Designing a minibinder against a LysR family regulator

The starting design is a 66-residue minibinder with three helices. Its first and third helices lie against a largely helical, hydrophobic surface of the target, a LysR family transcriptional regulator from Actinomycetes (possibly just one domain of it).

Target sequence: MEHRDIEIFLALAEELHFGRTAGQLHVSPARVSQAIKKQERAIGAELFARTSRNVRLTLAGEQLRADLIPVYRGLRVGICGRLW

Starting binder: SNAEQSAQVVEFFQRLRREAKTKEEAIRMIDGFIRELKNSPTAESPLVKILVDILRSLRREVAAQP

Computed backbone of the complex, before any changes:
Amino acid sequence: MEHRDIEIFLALAEELHFGRTAGQLHVSPARVSQAIKKQERAIGAELFARTSRNVRLTLAGEQLRADLIPVYRGLRVGICGRLW
Amino acid sequence: SNAEQSAQVVEFFQRLRREAKTKEEAIRMIDGFIRELKNSPTAESPLVKILVDILRSLRREVAAQP
């Protein structure tokens, strides 16, 4: 999984809106959907529940978010703060 | 547990920042940590597979640095 896919997941988990997430990350809504579907296949569970009006995290989605937030923060610091 | 695996990766990032002096040393440390995760009893968990992919992405970015 590319770290761009983790960025998409975490942004969608915060925004709960595919269009806004796509706009913020400068990708298409289809790219956001593809990244989420890939992650759901890897986990074996739905990460988001959708209605016609709402997007919400599932229990699996909440757990993955909690697991990945500290990792993603560490990754960003490692990339940005370390020049060898 | 998943929280423990995530904490291991966060601690590794801190160690990497603290101890790697060269690009080559950073790559060796990343490769070693990937092997450690893949040899662990939890290697087949979906989270560990995601974490290994994240570490591989980091390795590529480090390798691309001047």

Binder residues Val9, Val10, Phe13, Leu51 and Ile54 gather around target Val71. At one end of the interface, binder Asn2 hydrogen-bonds to target Asp67; at the other, binder Ala20, Ala26 and Val62 meet target Trp84. All structures and effects on binding here are a model's predictions, presumably reasonable but not measured. Each round mutates the best design so far, called the parent, and is compared with it.

1. What does p.Val62Ile do? Predicted affinity increases, and the mutation is kept. This helix 3 position touches target Trp84 before and after, so the extra carbon may improve the fit. Binder Leu16 also reaches that tryptophan, and binder Gln65 gains a hydrogen bond to the backbone of target Arg82.

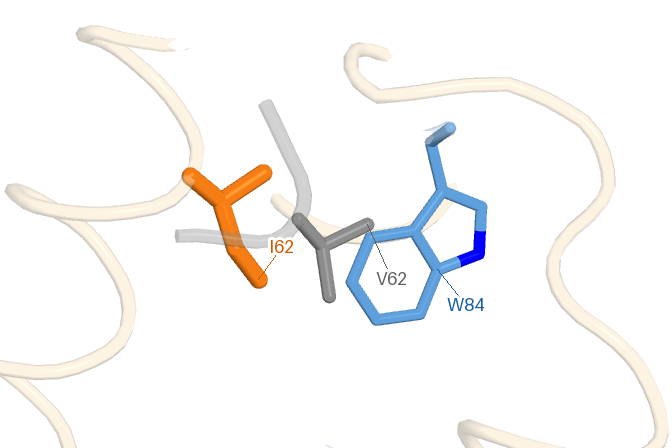
Here p.Val62Ile is shown beside target Trp84, with the old side chain gray, the new one orange and the target blue. Throughout, dashed lines are the polar contacts of just the one model drawn; some don't hold up in repeat predictions, and the text doesn't count them.

2. How does p.Ser6Gly + p.Arg17Leu + p.Glu61Gln fare? It scores far below the parent. In helix 1, Gly6 and Leu17 lose hydrogen bonds to the target backbone at Asp67 and Gly78, respectively, although the leucine touches more of the target. In helix 3, Gln61 keeps the bond to target His3. Glycine may also loosen its helix, but no mutation can be singled out.

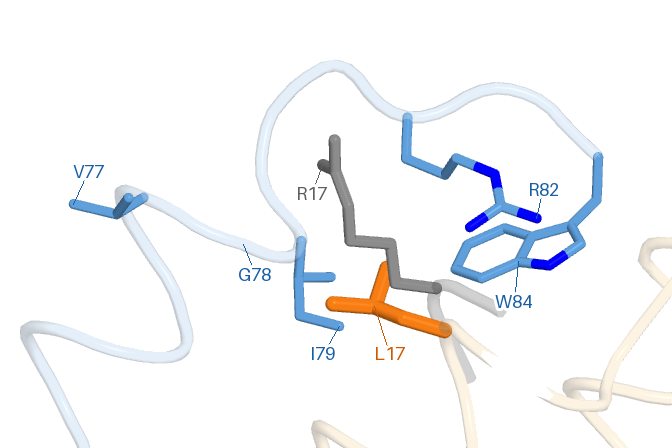
The p.Arg17Leu site is shown with target Gly78, Ile79, Arg82 and Trp84.

3. What follows from p.Ala3Val + p.Arg17Lys? The pair is expected to reduce affinity. Binder position 3 only grazes target Asp67 either way. Lys17 keeps the positive charge but loses arginine's hydrogen bonds with target Gly78 and Arg82, suggesting that charge alone does not secure this end of helix 1.

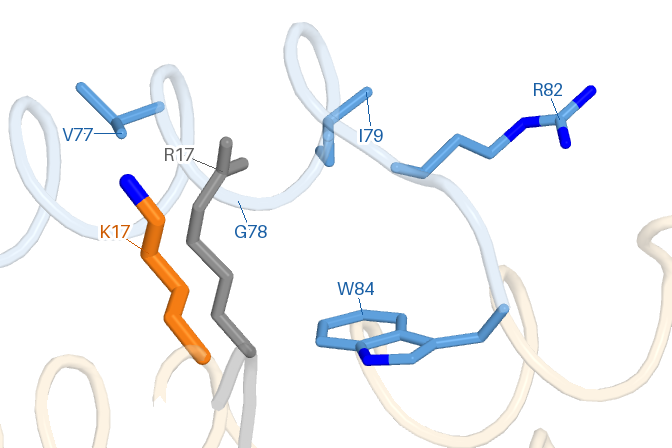
Target Val77, Gly78 and Arg82 appear around p.Arg17Lys.

4. Where does p.Leu16Met + p.Lys23Ala + p.Ala26Leu land? It scores below the parent. The larger Leu26 in helix 2 adds contact with target Leu83, but binder positions 16, 20 and 23 all lose touch with target Trp84. The combination may disturb the cradle around that ring.

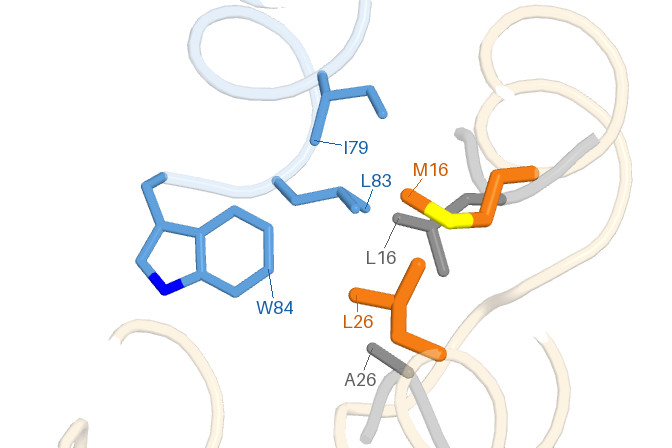
Both p.Leu16Met and p.Ala26Leu are drawn with target Ile79, Leu83 and Trp84.

5. What happens with p.Asn2Asp + p.Lys23Tyr + p.Glu61Gly? Predicted affinity decreases sharply. The binder cannot be placed reliably, so its new contacts are unknown. In the parent, Asn2 bonds to target Asp67, Lys23 skims target Trp84 and Glu61 bonds to target His3. Repulsion between the two aspartates and a more flexible helix 3 are plausible costs.

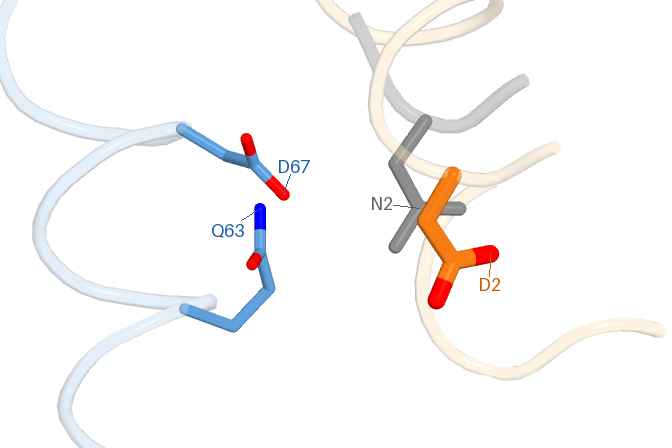
This view shows p.Asn2Asp with target Gln63 and Asp67.

6. What is the effect of p.Thr42Gly? Predicted affinity is essentially unchanged, and the parent stays. This binder loop position makes no lasting target contact as either residue, which probably explains its tolerance.

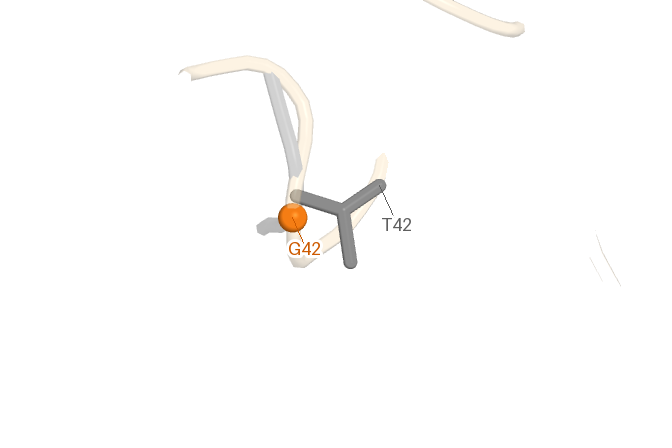
The p.Thr42Gly site has no target residue near enough to draw.

7. How does p.Ser6Val + p.Leu16Ile + p.Leu47Phe compare? It scores above the parent, and all three mutations carry forward. Binder Val6 trades a hydrogen bond for packing against target Asp67, Pro70 and Val71. Binder Ile16 keeps its neighbors and adds a backbone hydrogen bond to target Arg82, while Phe47 in helix 3 extends to target Leu64. Fuller hydrophobic coverage probably helps, though the contributions cannot be separated.

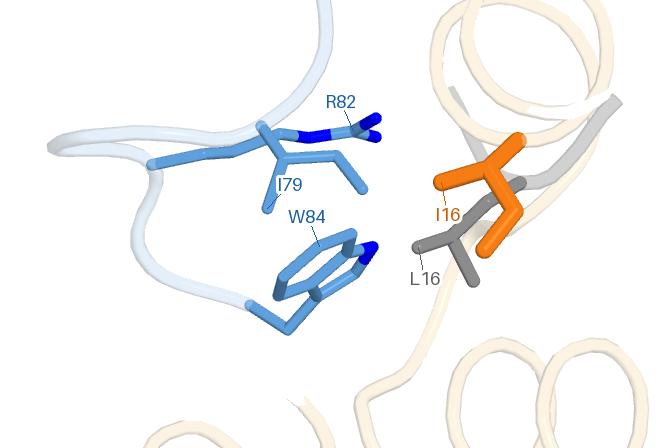
Target Ile79, Arg82 and Trp84 accompany p.Leu16Ile.

8. What does p.Arg17Glu bring? It scores about level with the parent and is not kept. Binder Glu17 loses contact with target Val77, but still meets target Gly78 and bonds through its backbone to target Arg82. A backbone bond needs no particular side-chain charge, which may explain why the reversal is tolerated.

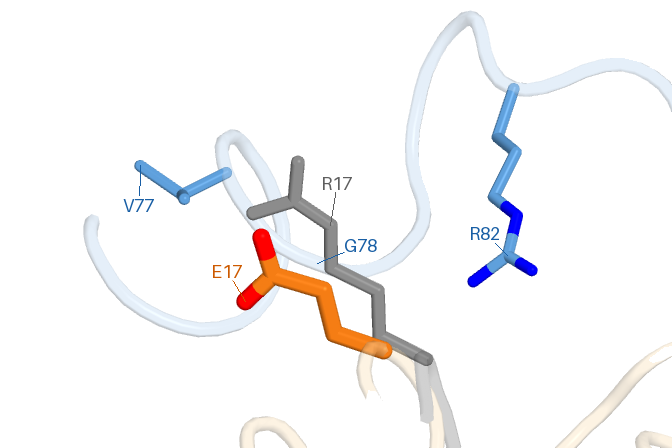
The close-up shows p.Arg17Glu with target Val77, Gly78 and Arg82.

9. What comes of p.Asn2Phe + p.Glu61Ile? The pair is expected to reduce affinity greatly. No dependable binding arrangement emerges. In the parent, Asn2 bonds to target Asp67, while Glu61 bonds to target His3 and forms a salt bridge with target Arg4. Hydrophobic side chains cannot supply these polar links, a likely reason for the drop.

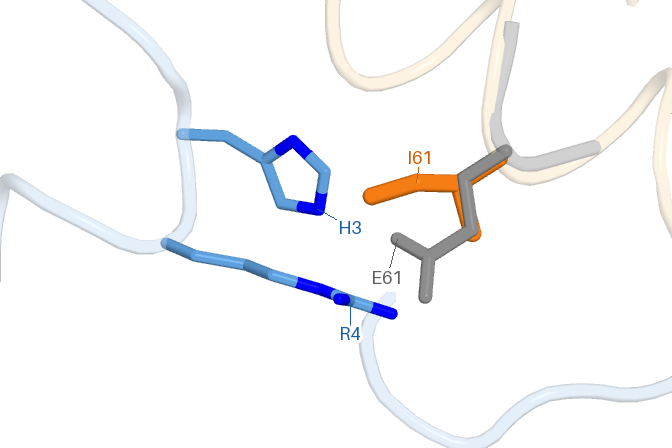
The variant is laid onto the parent's pose to show p.Glu61Ile near target His3 and Arg4.

10. How does the design respond to p.Lys49Arg + p.Ser57Asp? Predicted affinity increases, and both helix 3 mutations join the parent. Where lysine had no steady partner, Arg49 hydrogen-bonds to the backbone of target Ala42, and neighboring Ile50 gains contact with target Gln39 and Leu68. Binder Asp57 gives up bonds to target Glu2 and His3 and sits near the like-charged target Asp5. Its contacts do not explain the gain, and neither mutation is tested alone.

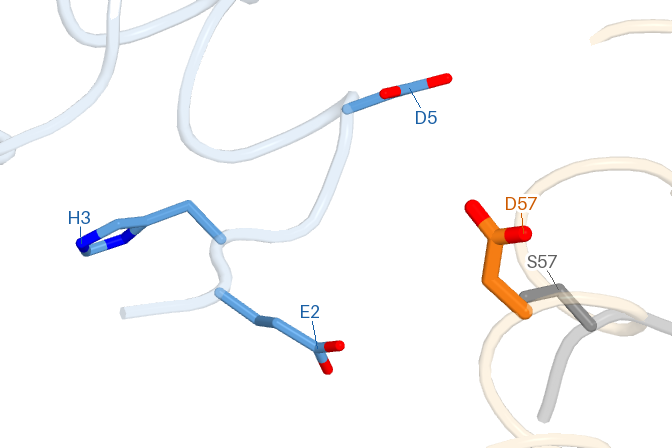
Target Glu2, His3 and Asp5 are drawn around p.Ser57Asp.

11. What about p.Asn2Lys + p.Phe13His + p.Phe47Leu? This variant scores far below the parent. Its position on the target is uncertain. The parent's Phe13 covers target Gly74, Leu75 and Ile79, and its Phe47 covers target Leu64, Asp67 and Leu68. Smaller or more polar residues may cover these patches poorly, and replacing binder Asn2 could also contribute.

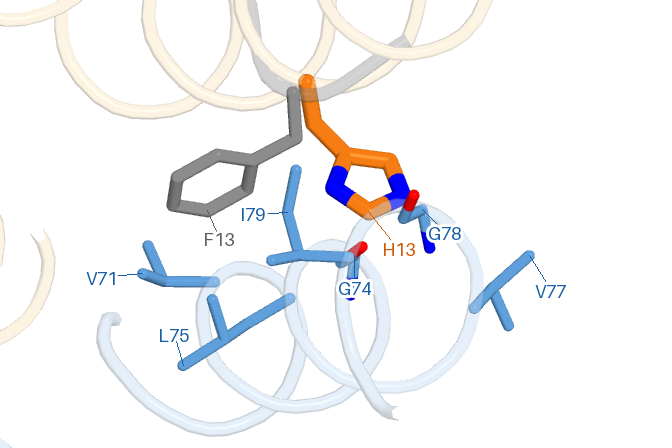
Overlaid on the parent's pose, p.Phe13His appears with target Val71, Gly74, Leu75 and Ile79.

12. What results from p.Glu61Asp? Predicted affinity holds about steady, so the parent remains. The binder's shorter acid preserves the salt bridge to target Arg4, suggesting that charge matters more than reach here.

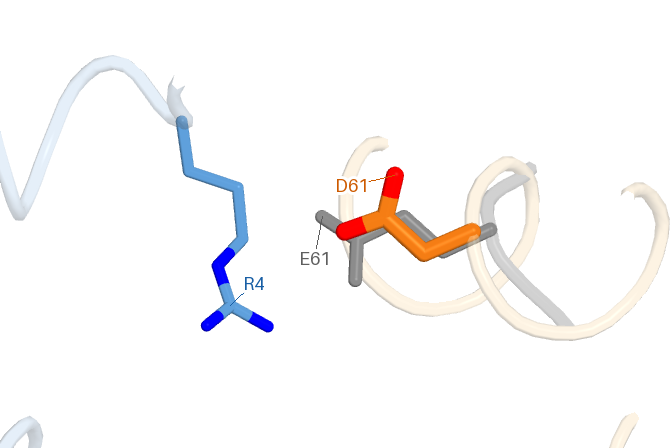
Target Arg4 is shown beside p.Glu61Asp.

13. How does p.Val10Met + p.Phe13Leu + p.Arg17Val turn out? Predicted affinity decreases steeply. Along helix 1, Met10 sits more firmly against target Pro70, but Leu13 no longer reaches target Ile79 and Val17 loses the bond to the backbone of target Val77. Since round 8 tolerates losing the arginine, the missing aromatic ring is a reasonable suspect, though unproven.

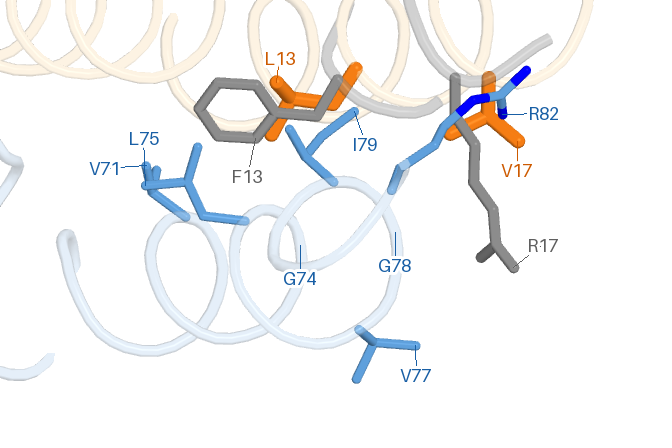
Here p.Phe13Leu and p.Arg17Val appear with target Leu75, Val77, Gly78, Ile79 and Arg82.

14. What does p.Ala20Tyr + p.Asp57Arg + p.Pro66Lys do? It is expected to reduce affinity substantially. Tyr20, in a binder loop, meets target Leu83 instead of Trp84, and binder positions 23, 26 and 66 also lose that tryptophan. Binder Arg57 approaches the like-charged target Lys38. Crowding and repulsion may both play a part.

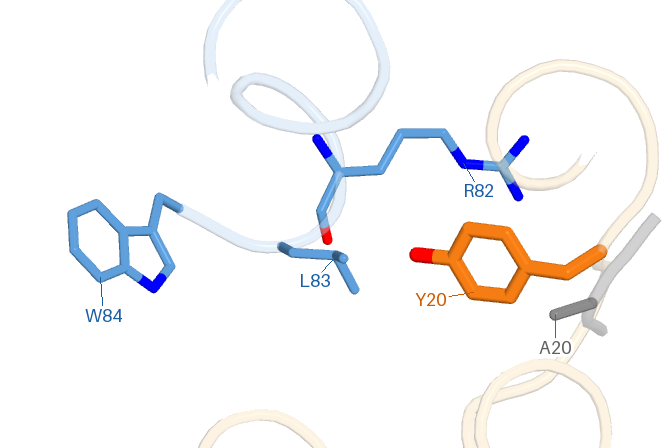
The view of p.Ala20Tyr includes target Arg82, Leu83 and Trp84.

15. Where does p.Asn2Arg + p.Ile54Arg stand? It scores far below the parent. Binder Arg2 turns the hydrogen bond with target Asp67 into a salt bridge. However, binder Arg54 replaces a hydrophobic partner of target Ile6 with a charged one, close to target Leu75 and Arg4. Positive charge among nonpolar and positive neighbors probably outweighs the new bridge.

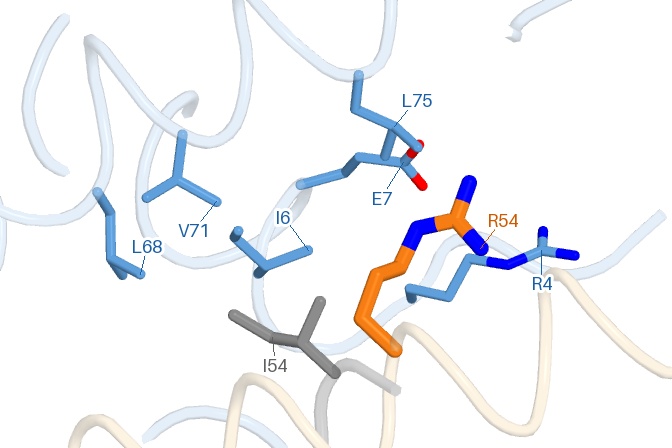
Target Arg4, Ile6 and Leu75 are among the residues around p.Ile54Arg.

16. What follows from p.Leu51Gln? Predicted affinity decreases greatly. The parent's Leu51, in helix 3, rests against target Val71, whereas the variant has no trustworthy placement. Glutamine is similar in size but polar, so this spot appears to need a hydrophobic side chain.

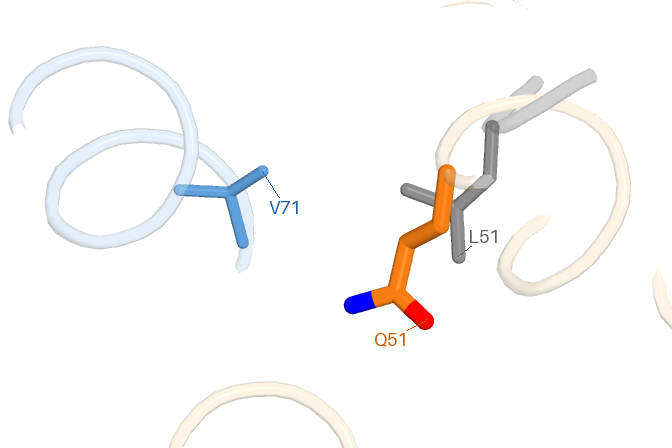
This close-up pairs p.Leu51Gln with target Val71.

17. How does p.Phe47Trp fare? It is expected to reduce affinity. The larger ring keeps its neighbors and adds target Val71, but binder Ile50, Leu51 and Ile54 lose contact with target Leu68, Val71 and Ile6, respectively. Tryptophan may prop helix 3 away from the surface.

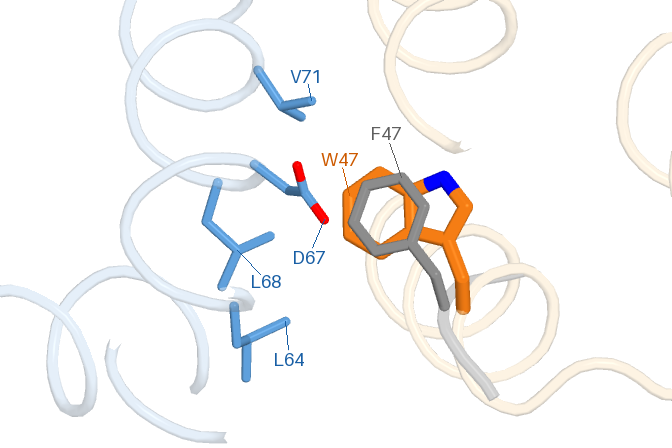
Target Leu64, Asp67, Leu68 and Val71 frame p.Phe47Trp.

18. What happens with p.Val9Leu + p.Val10Thr + p.Glu61Thr? The variant scores far below the parent. Binder Leu9 makes firmer contact with target Val71 as binder Leu51 loses it, and position 10 remains peripheral. Binder Thr61 forfeits the salt bridge to target Arg4. Either loss could contribute.

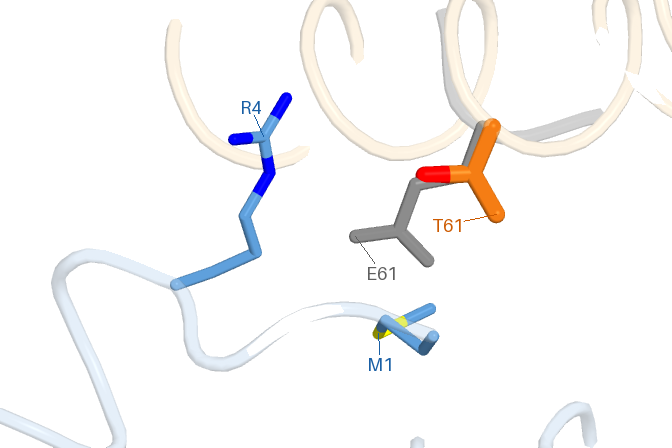
The p.Glu61Thr site is drawn with target Met1 and Arg4.

The best design overall comes from round 10 and scores far above the start. It carries p.Ser6Val + p.Leu16Ile + p.Leu47Phe + p.Lys49Arg + p.Ser57Asp + p.Val62Ile, and its interface is predicted with confidence.

Final binder: SNAEQVAQVVEFFQRIRREAKTKEEAIRMIDGFIRELKNSPTAESPFVRILVDILRDLRREIAAQP

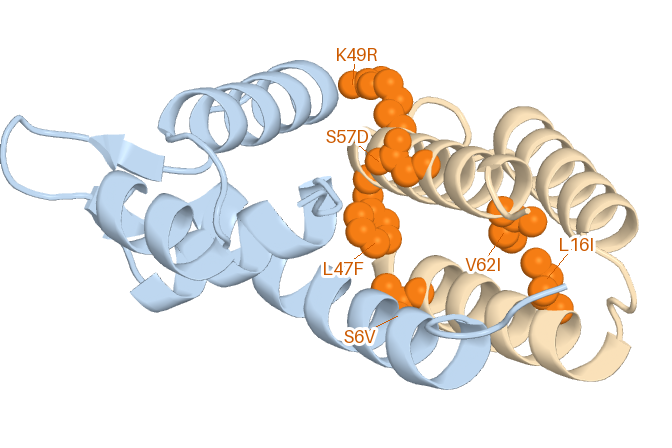
The whole final complex shows the target in pale blue, the binder in pale orange and the side chains changed from the start as orange spheres.

Against this target, the predictions favor a closely fitted hydrophobic center. Binder Val6, Phe13, Phe47, Ile50, Leu51, Ile54 and Leu58 cover the surface formed by target Ile6, Leu64, Leu68, Val71, Leu75 and Ile79. Single mutations give the clearest evidence, favoring leucine over glutamine at binder position 51 and phenylalanine over tryptophan at 47. Target Trp84 offers a second anchor, cradled by the binder's isoleucines at 16 and 62 and small alanines at 20 and 26.

Around the rim, the predictions favor polar partners: Asn2 for target Asp67, Arg49 for the backbone of target Ala42, and either acid at 61 for target Arg4. They argue against polar or charged residues at binder positions 51 and 54, extra bulk at 20, 26 and 47, and giving up Asn2, Phe13 or the acid at 61. Apart from positions 47 and 51, these cautions rest on combined mutations and are less certain.